Client: The target is small ribosomal subunit protein uS15 from Dehalococcoides mccartyi.

Target sequence: MDKQEKSLIINEFKKSENDTGSTEVQVALLTARIHQLTTHMIANKHDFHTKRSLLTLVGRRRRLLSYMRNNNGAGYQELIANLGLRK

Starting minibinder: MTEKEIQEKIEKISKEADDALVELVMAQDRYNSDPENEEANEKALKKAQENLIKELRKLSREDRKIYLLQIRLFAGEFGALREVYEELKNQ

Backbone model:
């Protein structure tokens, strides 16, 4: 994921002008990277390092989402809808 | 135990189960990110889920328990991977 793409995601999900690390931003960045790795895996199913990276990112996103749900249920619902994270 | 150490242990238990797990994670992501093809993506997700269940059932009872405990680290609150865990946890 290039720097311009990362900056667009940060700006869309930031909670304040200086927010580069909030839970919402972190989940959004992880989601974009997961999509990128999934696309790569379609073309290269035997890339062991990409498999490890994909599972690691999914685990991190799951933990952040669980934290949000426990601490900001309304924000959690809005975030998963905005990112298309359903079912 | 670190996430890396957990993933290495899972891979050593069964390459086939590890491959099925990765395919399921990919299918879940496609289902989530491409709502315009919902029916096709849901079918692919269900097939990937059934394949992982099949591979996990081939494991010894002890290896399956270890794998299921590690799967909880990756299972979301929703999703097909959570359903695999729930299907097999009492078997």
């Amino acid at each position: 994921m290039d720097k311009q793409e990362k900056s667009l995601i940060i700006n869309e999900f930031k909670k304040s002008e200086n927010d580069t690390g909030s839970t919402e931003v972190q989940v959004a960045l992880l989601t974009a990277r997961i999509h990128q790795l999934t696309t790569h895996m379609i073309a290269n199913k035997h890339d062991f390092h990409t498999k490890r990276s994909l599972l690691t990112l999914v685990g991190r996103r799951r933990r952040l989402l669980s934290y949000m749900r426990n601490n900001n249920g309304a924000g959690y619902q809005e975030l998963i809808a905005n990112l298309g994270l359903r079912k | 135990m670190t996430e890396k150490e957990i993933q290495e242990k899972i891979e050593k238990i069964s390459k086939e189960a590890d491959d099925a797990l990765v395919e399921l994670v990919m299918a879940q992501d496609r289902y989530n990110s491409d709502p315009e093809n919902e029916e096709a993506n849901e079918k692919a997700l269900k097939k990937a889920q059934e394949n992982l269940i099949k591979e996990l059932r081939k494991l010894s009872r002890e290896d399956r328990k270890i794998y299921l405990l590690q799967i909880r680290l990756f299972a979301g609150e929703f999703g097909a991977l959570r359903e695999v865990y729930e299907e097999l946890k009492n078997q």

Consultant: Every structure and outcome discussed here is a computed prediction, and none rests on a measurement.

Client: What does D29I, in the binder's second helix, do as a first step?

Consultant: It is predicted to boost binding. D29 hydrogen-bonds to the target's H35 and rests against H35 and T38. Isoleucine gives up that bond and sits against I34 and T38, which suggests that this patch suits a nonpolar side chain. The D29I design becomes the incumbent, the best so far and the basis for the next mutation.

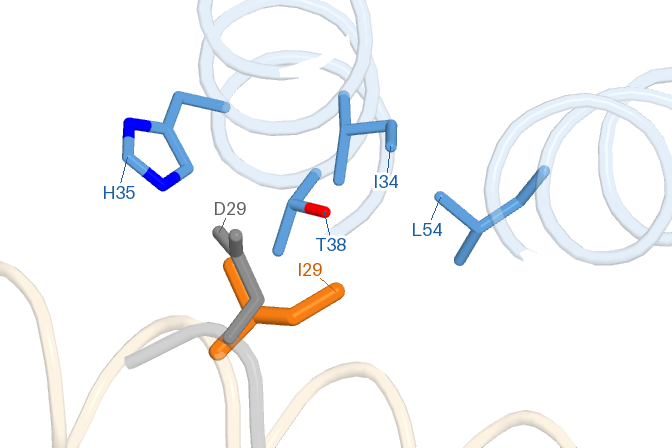
D29I with target residues I34, H35, T38 and L54, showing the old side chain in gray, the new in orange and the target's in blue. Dashes in these pictures mark polar contacts in a single prediction; a bond that most other predictions lack is treated as absent in the text.

Client: And R30M, next door?

Consultant: This is also a predicted gain, and it carries forward. R30 lies against the target's I42, while methionine meets both I42 and T38. A flexible, uncharged chain probably extends the nonpolar surface beside the binder's I29.

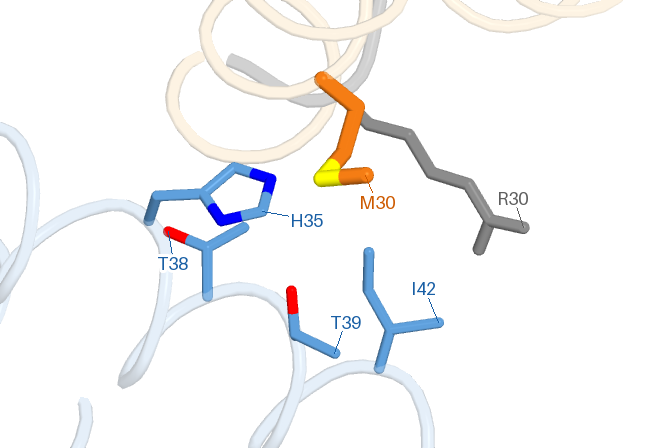
R30M with target residues H35, T38, T39 and I42.

Client: What about D18K, earlier in that helix?

Consultant: It is predicted to bind far worse. D18 forms a salt bridge with the target's R52, whereas lysine finds no lasting partner. The bridge from binder D19 to target K51 also disappears. Repulsion from these basic target residues is a plausible cause, and the incumbent stands.

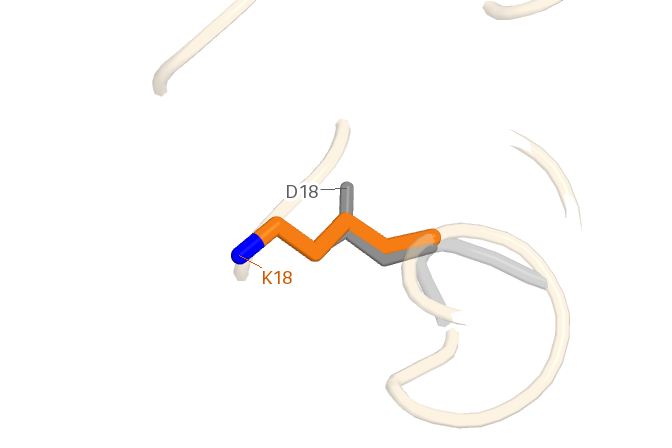
D18K, with the old binder laid onto the new pose and no target residue near enough to draw.

Client: How does V22Y, in the middle of the helix, fare?

Consultant: A large loss is predicted, so valine stays. V22 nestles against the target's K51 and L55. With tyrosine, the binder cannot be placed reliably on the target. The ring may be too bulky for the space, but there are no dependable new contacts to confirm that.

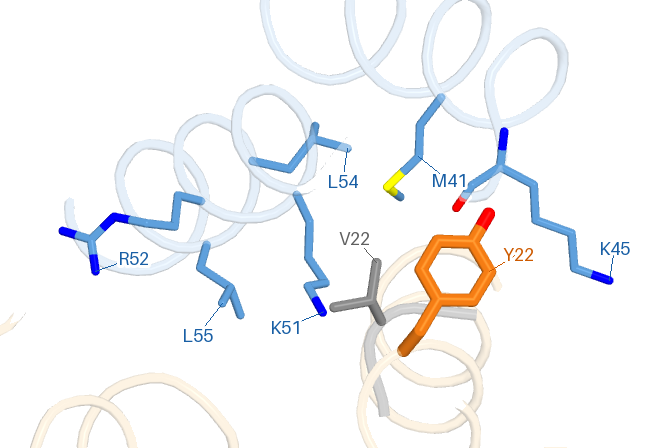
V22Y with target residues M41, K45, K51, R52, L54 and L55.

Client: What happens with N32D, near the end of the helix?

Consultant: It is expected to hurt badly and is dropped. N32 leans on the target's K87, and the variant's binding arrangement is uncertain. An acid beside a lysine might look attractive, so the original contact does not explain this result.

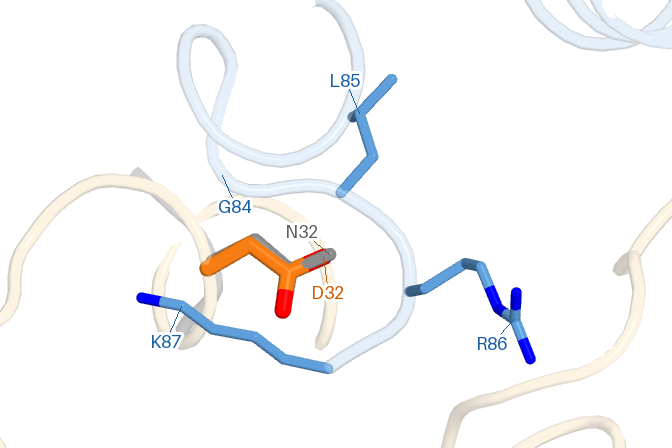
N32D laid onto the earlier design's pose, with target residues G84, L85, R86 and K87.

Client: Back at binder position 29, what does I29N do?

Consultant: It is predicted to diminish binding. In the incumbent, I29 touches the target's I34, T38 and L54. Asparagine keeps only T38, adding a hydrogen bond to it. That bond apparently cannot make up for the lost nonpolar contact, and isoleucine remains.

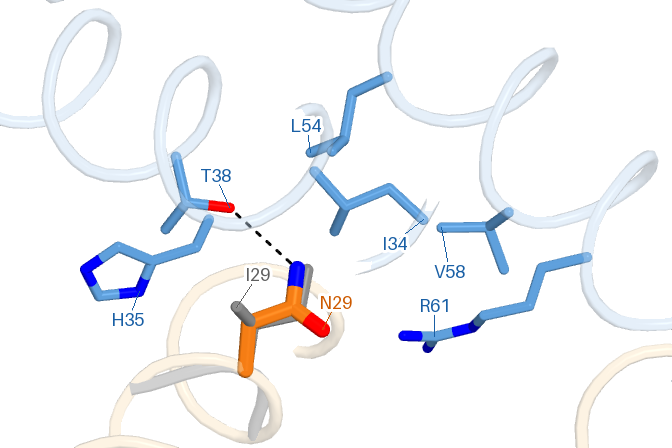
I29N with target residues I34, H35, T38, L54, V58 and R61.

Client: And E77D, in the binder's fourth helix?

Consultant: That variant is predicted to bind much worse and is set aside. E77 lies along the target's R62 and L65, and its backbone hydrogen-bonds to that of R86. Aspartate yields no trustworthy model of the complex. Since it keeps the charge but is one carbon shorter, reach may be what matters.

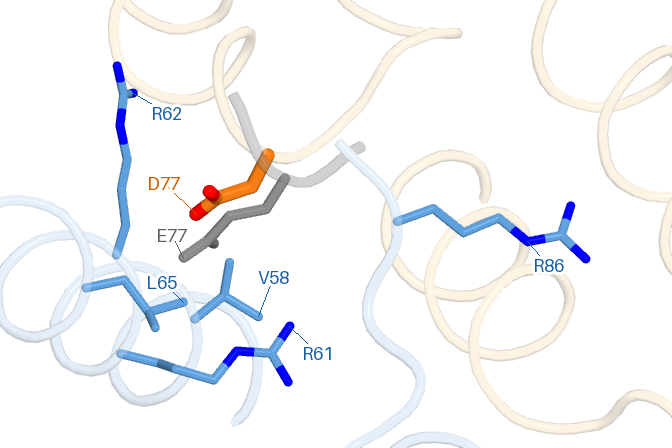
E77D with target residues V58, R61, R62, L65 and R86.

Client: How does I29Q compare with the incumbent?

Consultant: It is a large predicted loss. Glutamine still meets the target's I34 and T38 and adds a hydrogen bond to R61, but loses L54. Aspartate, asparagine and glutamine all trail isoleucine here, pointing to a nonpolar preference, though the contacts leave the size of this drop unexplained. I29 stays.

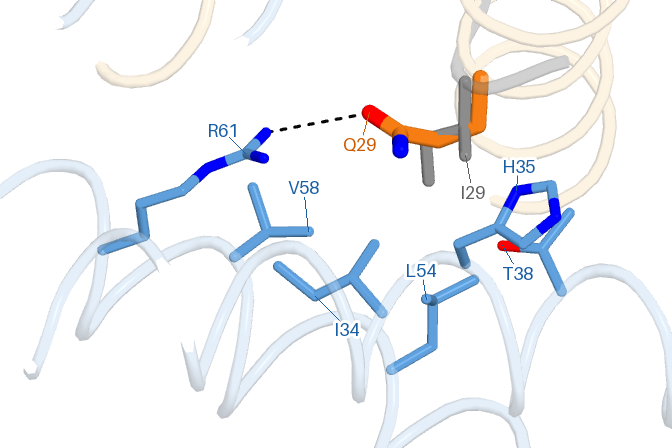
I29Q with target residues I34, H35, T38, L54, V58 and R61.

Client: What about K15E, early in the second helix?

Consultant: It is expected to hurt, so K15 is retained. K15 sits near the like-charged K51 of the target, yet glutamate only grazes that lysine. Meanwhile, binder D18 loses its bridge to target R52, and binder E11 leaves target F48. These losses may outweigh any relief from repulsion.

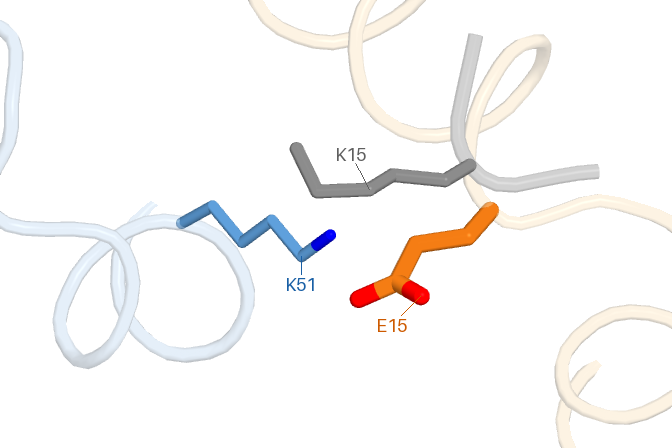
K15E with target residue K51.

Client: What comes of D18F?

Consultant: The design is predicted to bind better. It trades the salt bridge with the target's R52 for a ring lying against F48, K51 and L55. Covering this surface, which can include lysine's hydrocarbon stem, seems worth more than the charge pair. Binder Q7 also gains hydrogen bonds to target T56 and the R52 backbone. The incumbent is now D29I+R30M+D18F.

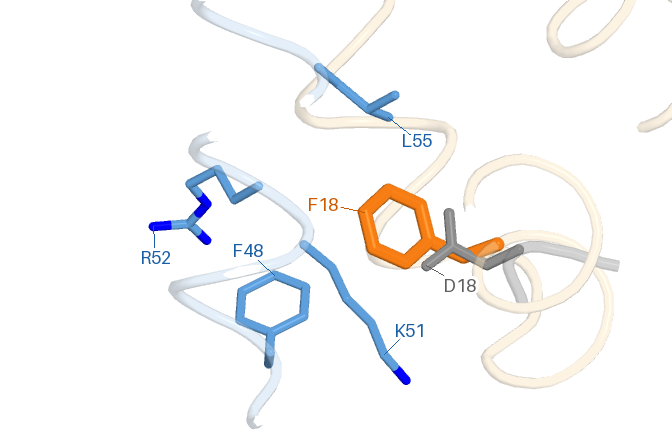
D18F with target residues F48, K51, R52 and L55.

Client: And S33G, at the far end of that helix?

Consultant: Predicted binding is essentially unchanged, and the incumbent holds. Serine's hydrogen bond to the target's H35 goes, leaving glycine with only a faint contact. The binder's I29 and M30 now meet H35, which may compensate.

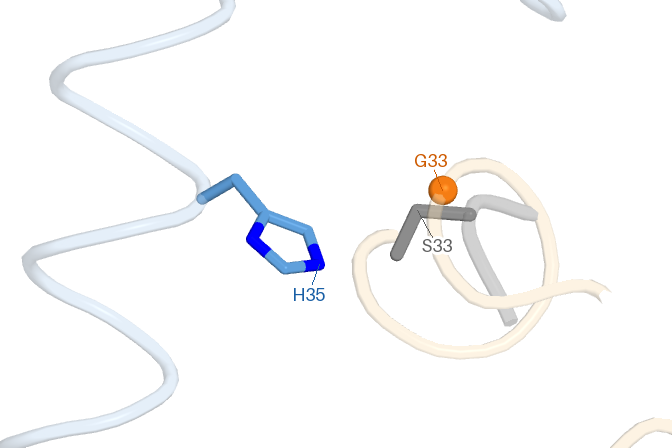
S33G with target residue H35.

Client: What does adding a hydroxyl through F18Y do?

Consultant: It is expected neither to help nor to hurt. Tyrosine keeps the ring against the target's F48 and L55, though no longer against K51. Those shared contacts are probably the important ones. F18 remains in place.

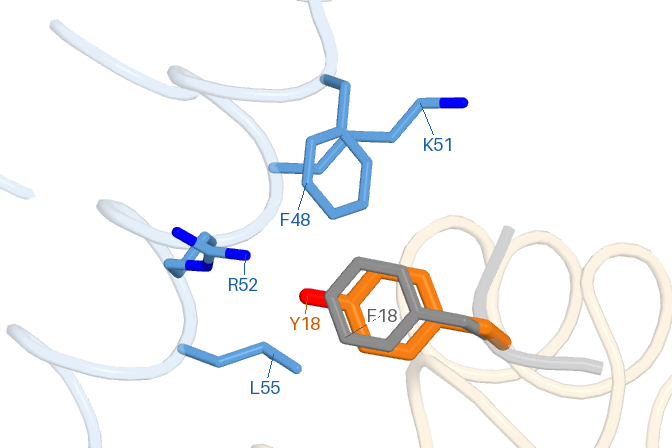
F18Y with target residues F48, K51, R52 and L55.

Client: And F18R at the same position?

Consultant: It is predicted to diminish binding sharply. The ring's contacts with the target's F48, K51 and L55 vanish, and arginine makes no stable replacement. As with lysine, a positive charge seems poorly suited to the neighborhood of target K51 and R52. The incumbent keeps F18.

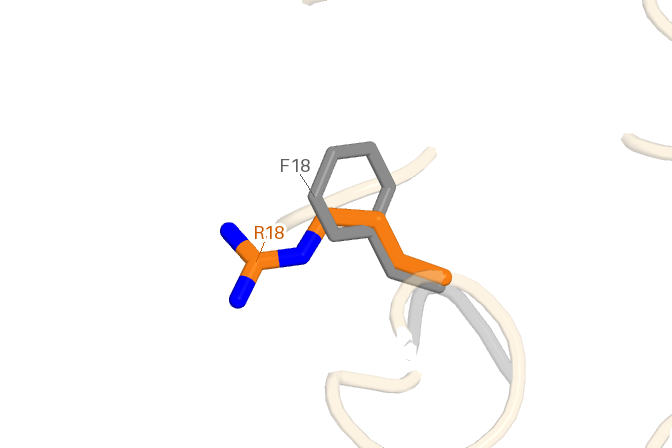
F18R, with the old binder laid onto the new pose and no target residue near enough to draw.

Client: How does L73K, in the fourth helix, turn out?

Consultant: This step is a predicted loss, so leucine stays. Both side chains lie against the target's R62, but lysine brings a like charge to it, a likely penalty. Binder E3 also loses its salt bridge to that arginine.

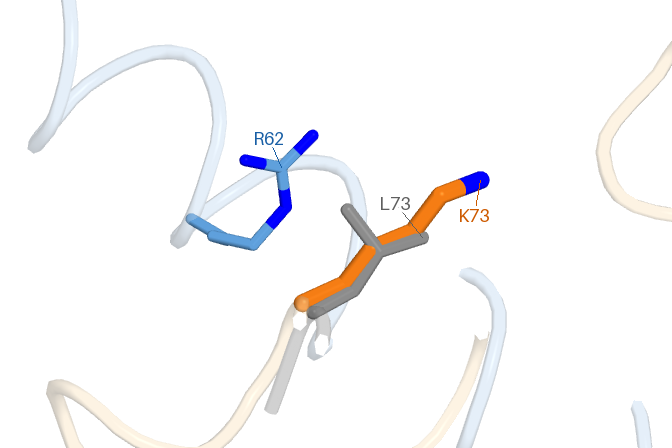
L73K with target residue R62.

Client: What about E77H, one turn along?

Consultant: It is predicted to bind about as well as the incumbent, which is retained. There, E77 forms a salt bridge with the target's R61 and touches L65. Histidine keeps L65 and hydrogen-bonds to the target's Y76 instead. Taken with E77D, this suggests that reaching L65 counts for more than being acidic.

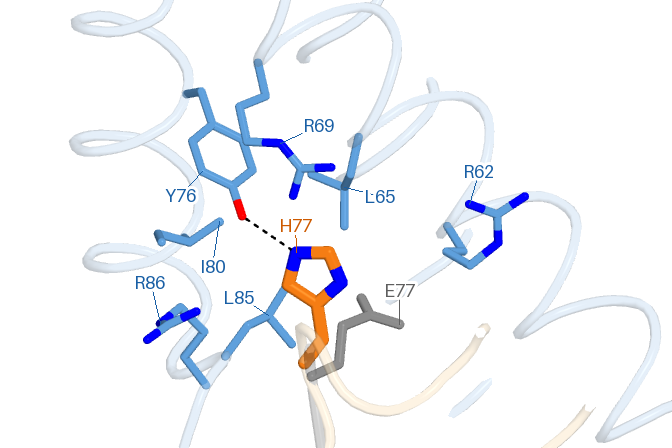
E77H with target residues R62, L65, R69, Y76, I80, L85 and R86.

Client: And the neighboring binder mutation G76Y?

Consultant: No real change in binding is predicted. Glycine only brushes the target's R86, while tyrosine rests on R69 and R86 and makes a backbone hydrogen bond to R86. There appears to be room for a ring, but the contacts do not show why it brings no benefit. It is not carried forward.

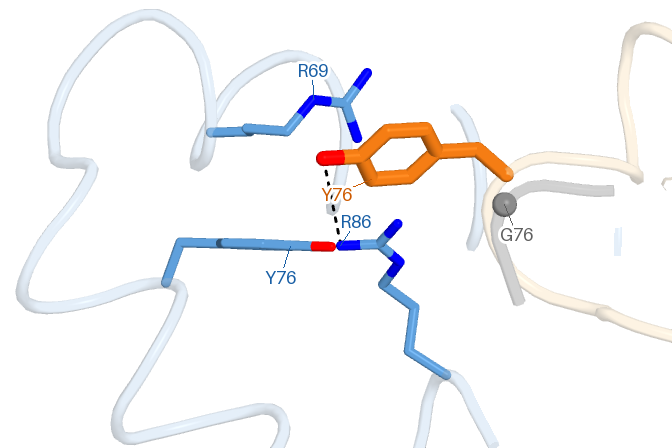
Binder mutation G76Y with target residues R69, Y76 and R86.

Client: What does V25I do, back in the second helix?

Consultant: It is expected to make little difference, and valine stays. V25 sits against the target's L55, whereas isoleucine only skims L54, L55 and V58. Binder V22 also loses contact with L55, so the extra carbon seems to bring no closer fit.

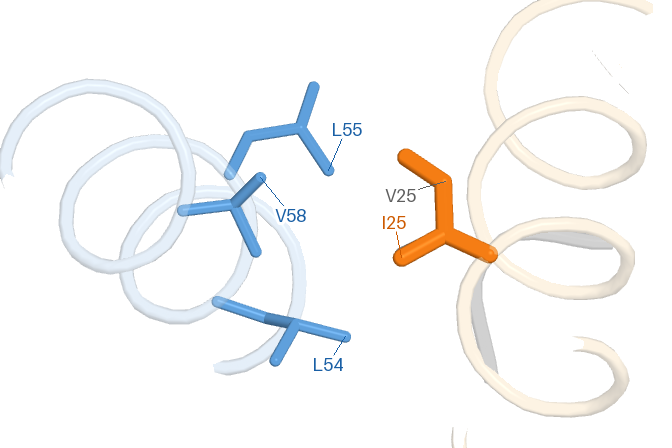
V25I with target residues L54, L55 and V58.

Client: Which design is best overall?

Consultant: D29I+R30M+D18F, which is predicted to bind far better than the start and has a confidently modelled interface.

Its sequence: MTEKEIQEKIEKISKEAFDALVELVMAQIMYNSDPENEEANEKALKKAQENLIKELRKLSREDRKIYLLQIRLFAGEFGALREVYEELKNQ

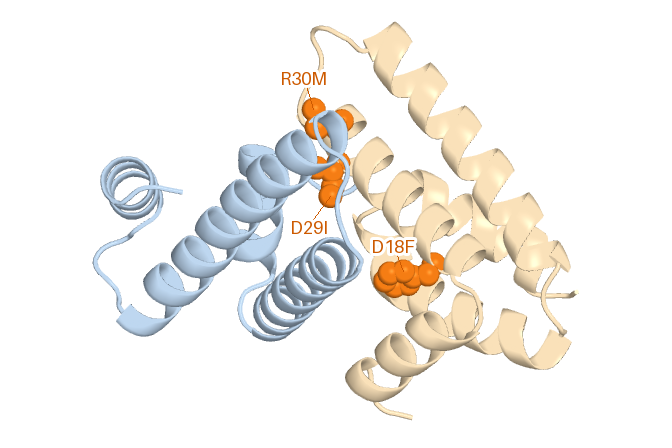
The final complex, with the target pale blue, the binder pale orange and the side chains that differ from the start as orange spheres.

Client: So what does this target want from a binder?

Consultant: The predictions favor a nonpolar face along the binder's second helix. That means phenylalanine or tyrosine at 18 against target F48 and L55, isoleucine at 29 against I34 and T38, and methionine at 30 against T38 and I42. Between them, they favor a compact valine at 22 and accept valine or isoleucine at 25. In the fourth helix, they favor leucine over lysine at 73, and a side chain at 77 that reaches target L65, either glutamate or histidine.

They argue against positive charge at binder positions 18 and 73, polar residues at 29, tyrosine at 22 and aspartate at 77. Although the target's site is rich in arginine and lysine, simply adding acids is not favored either, since K15E and N32D are both predicted losses. Each predicted gain instead puts a nonpolar side chain on a nonpolar patch of the target.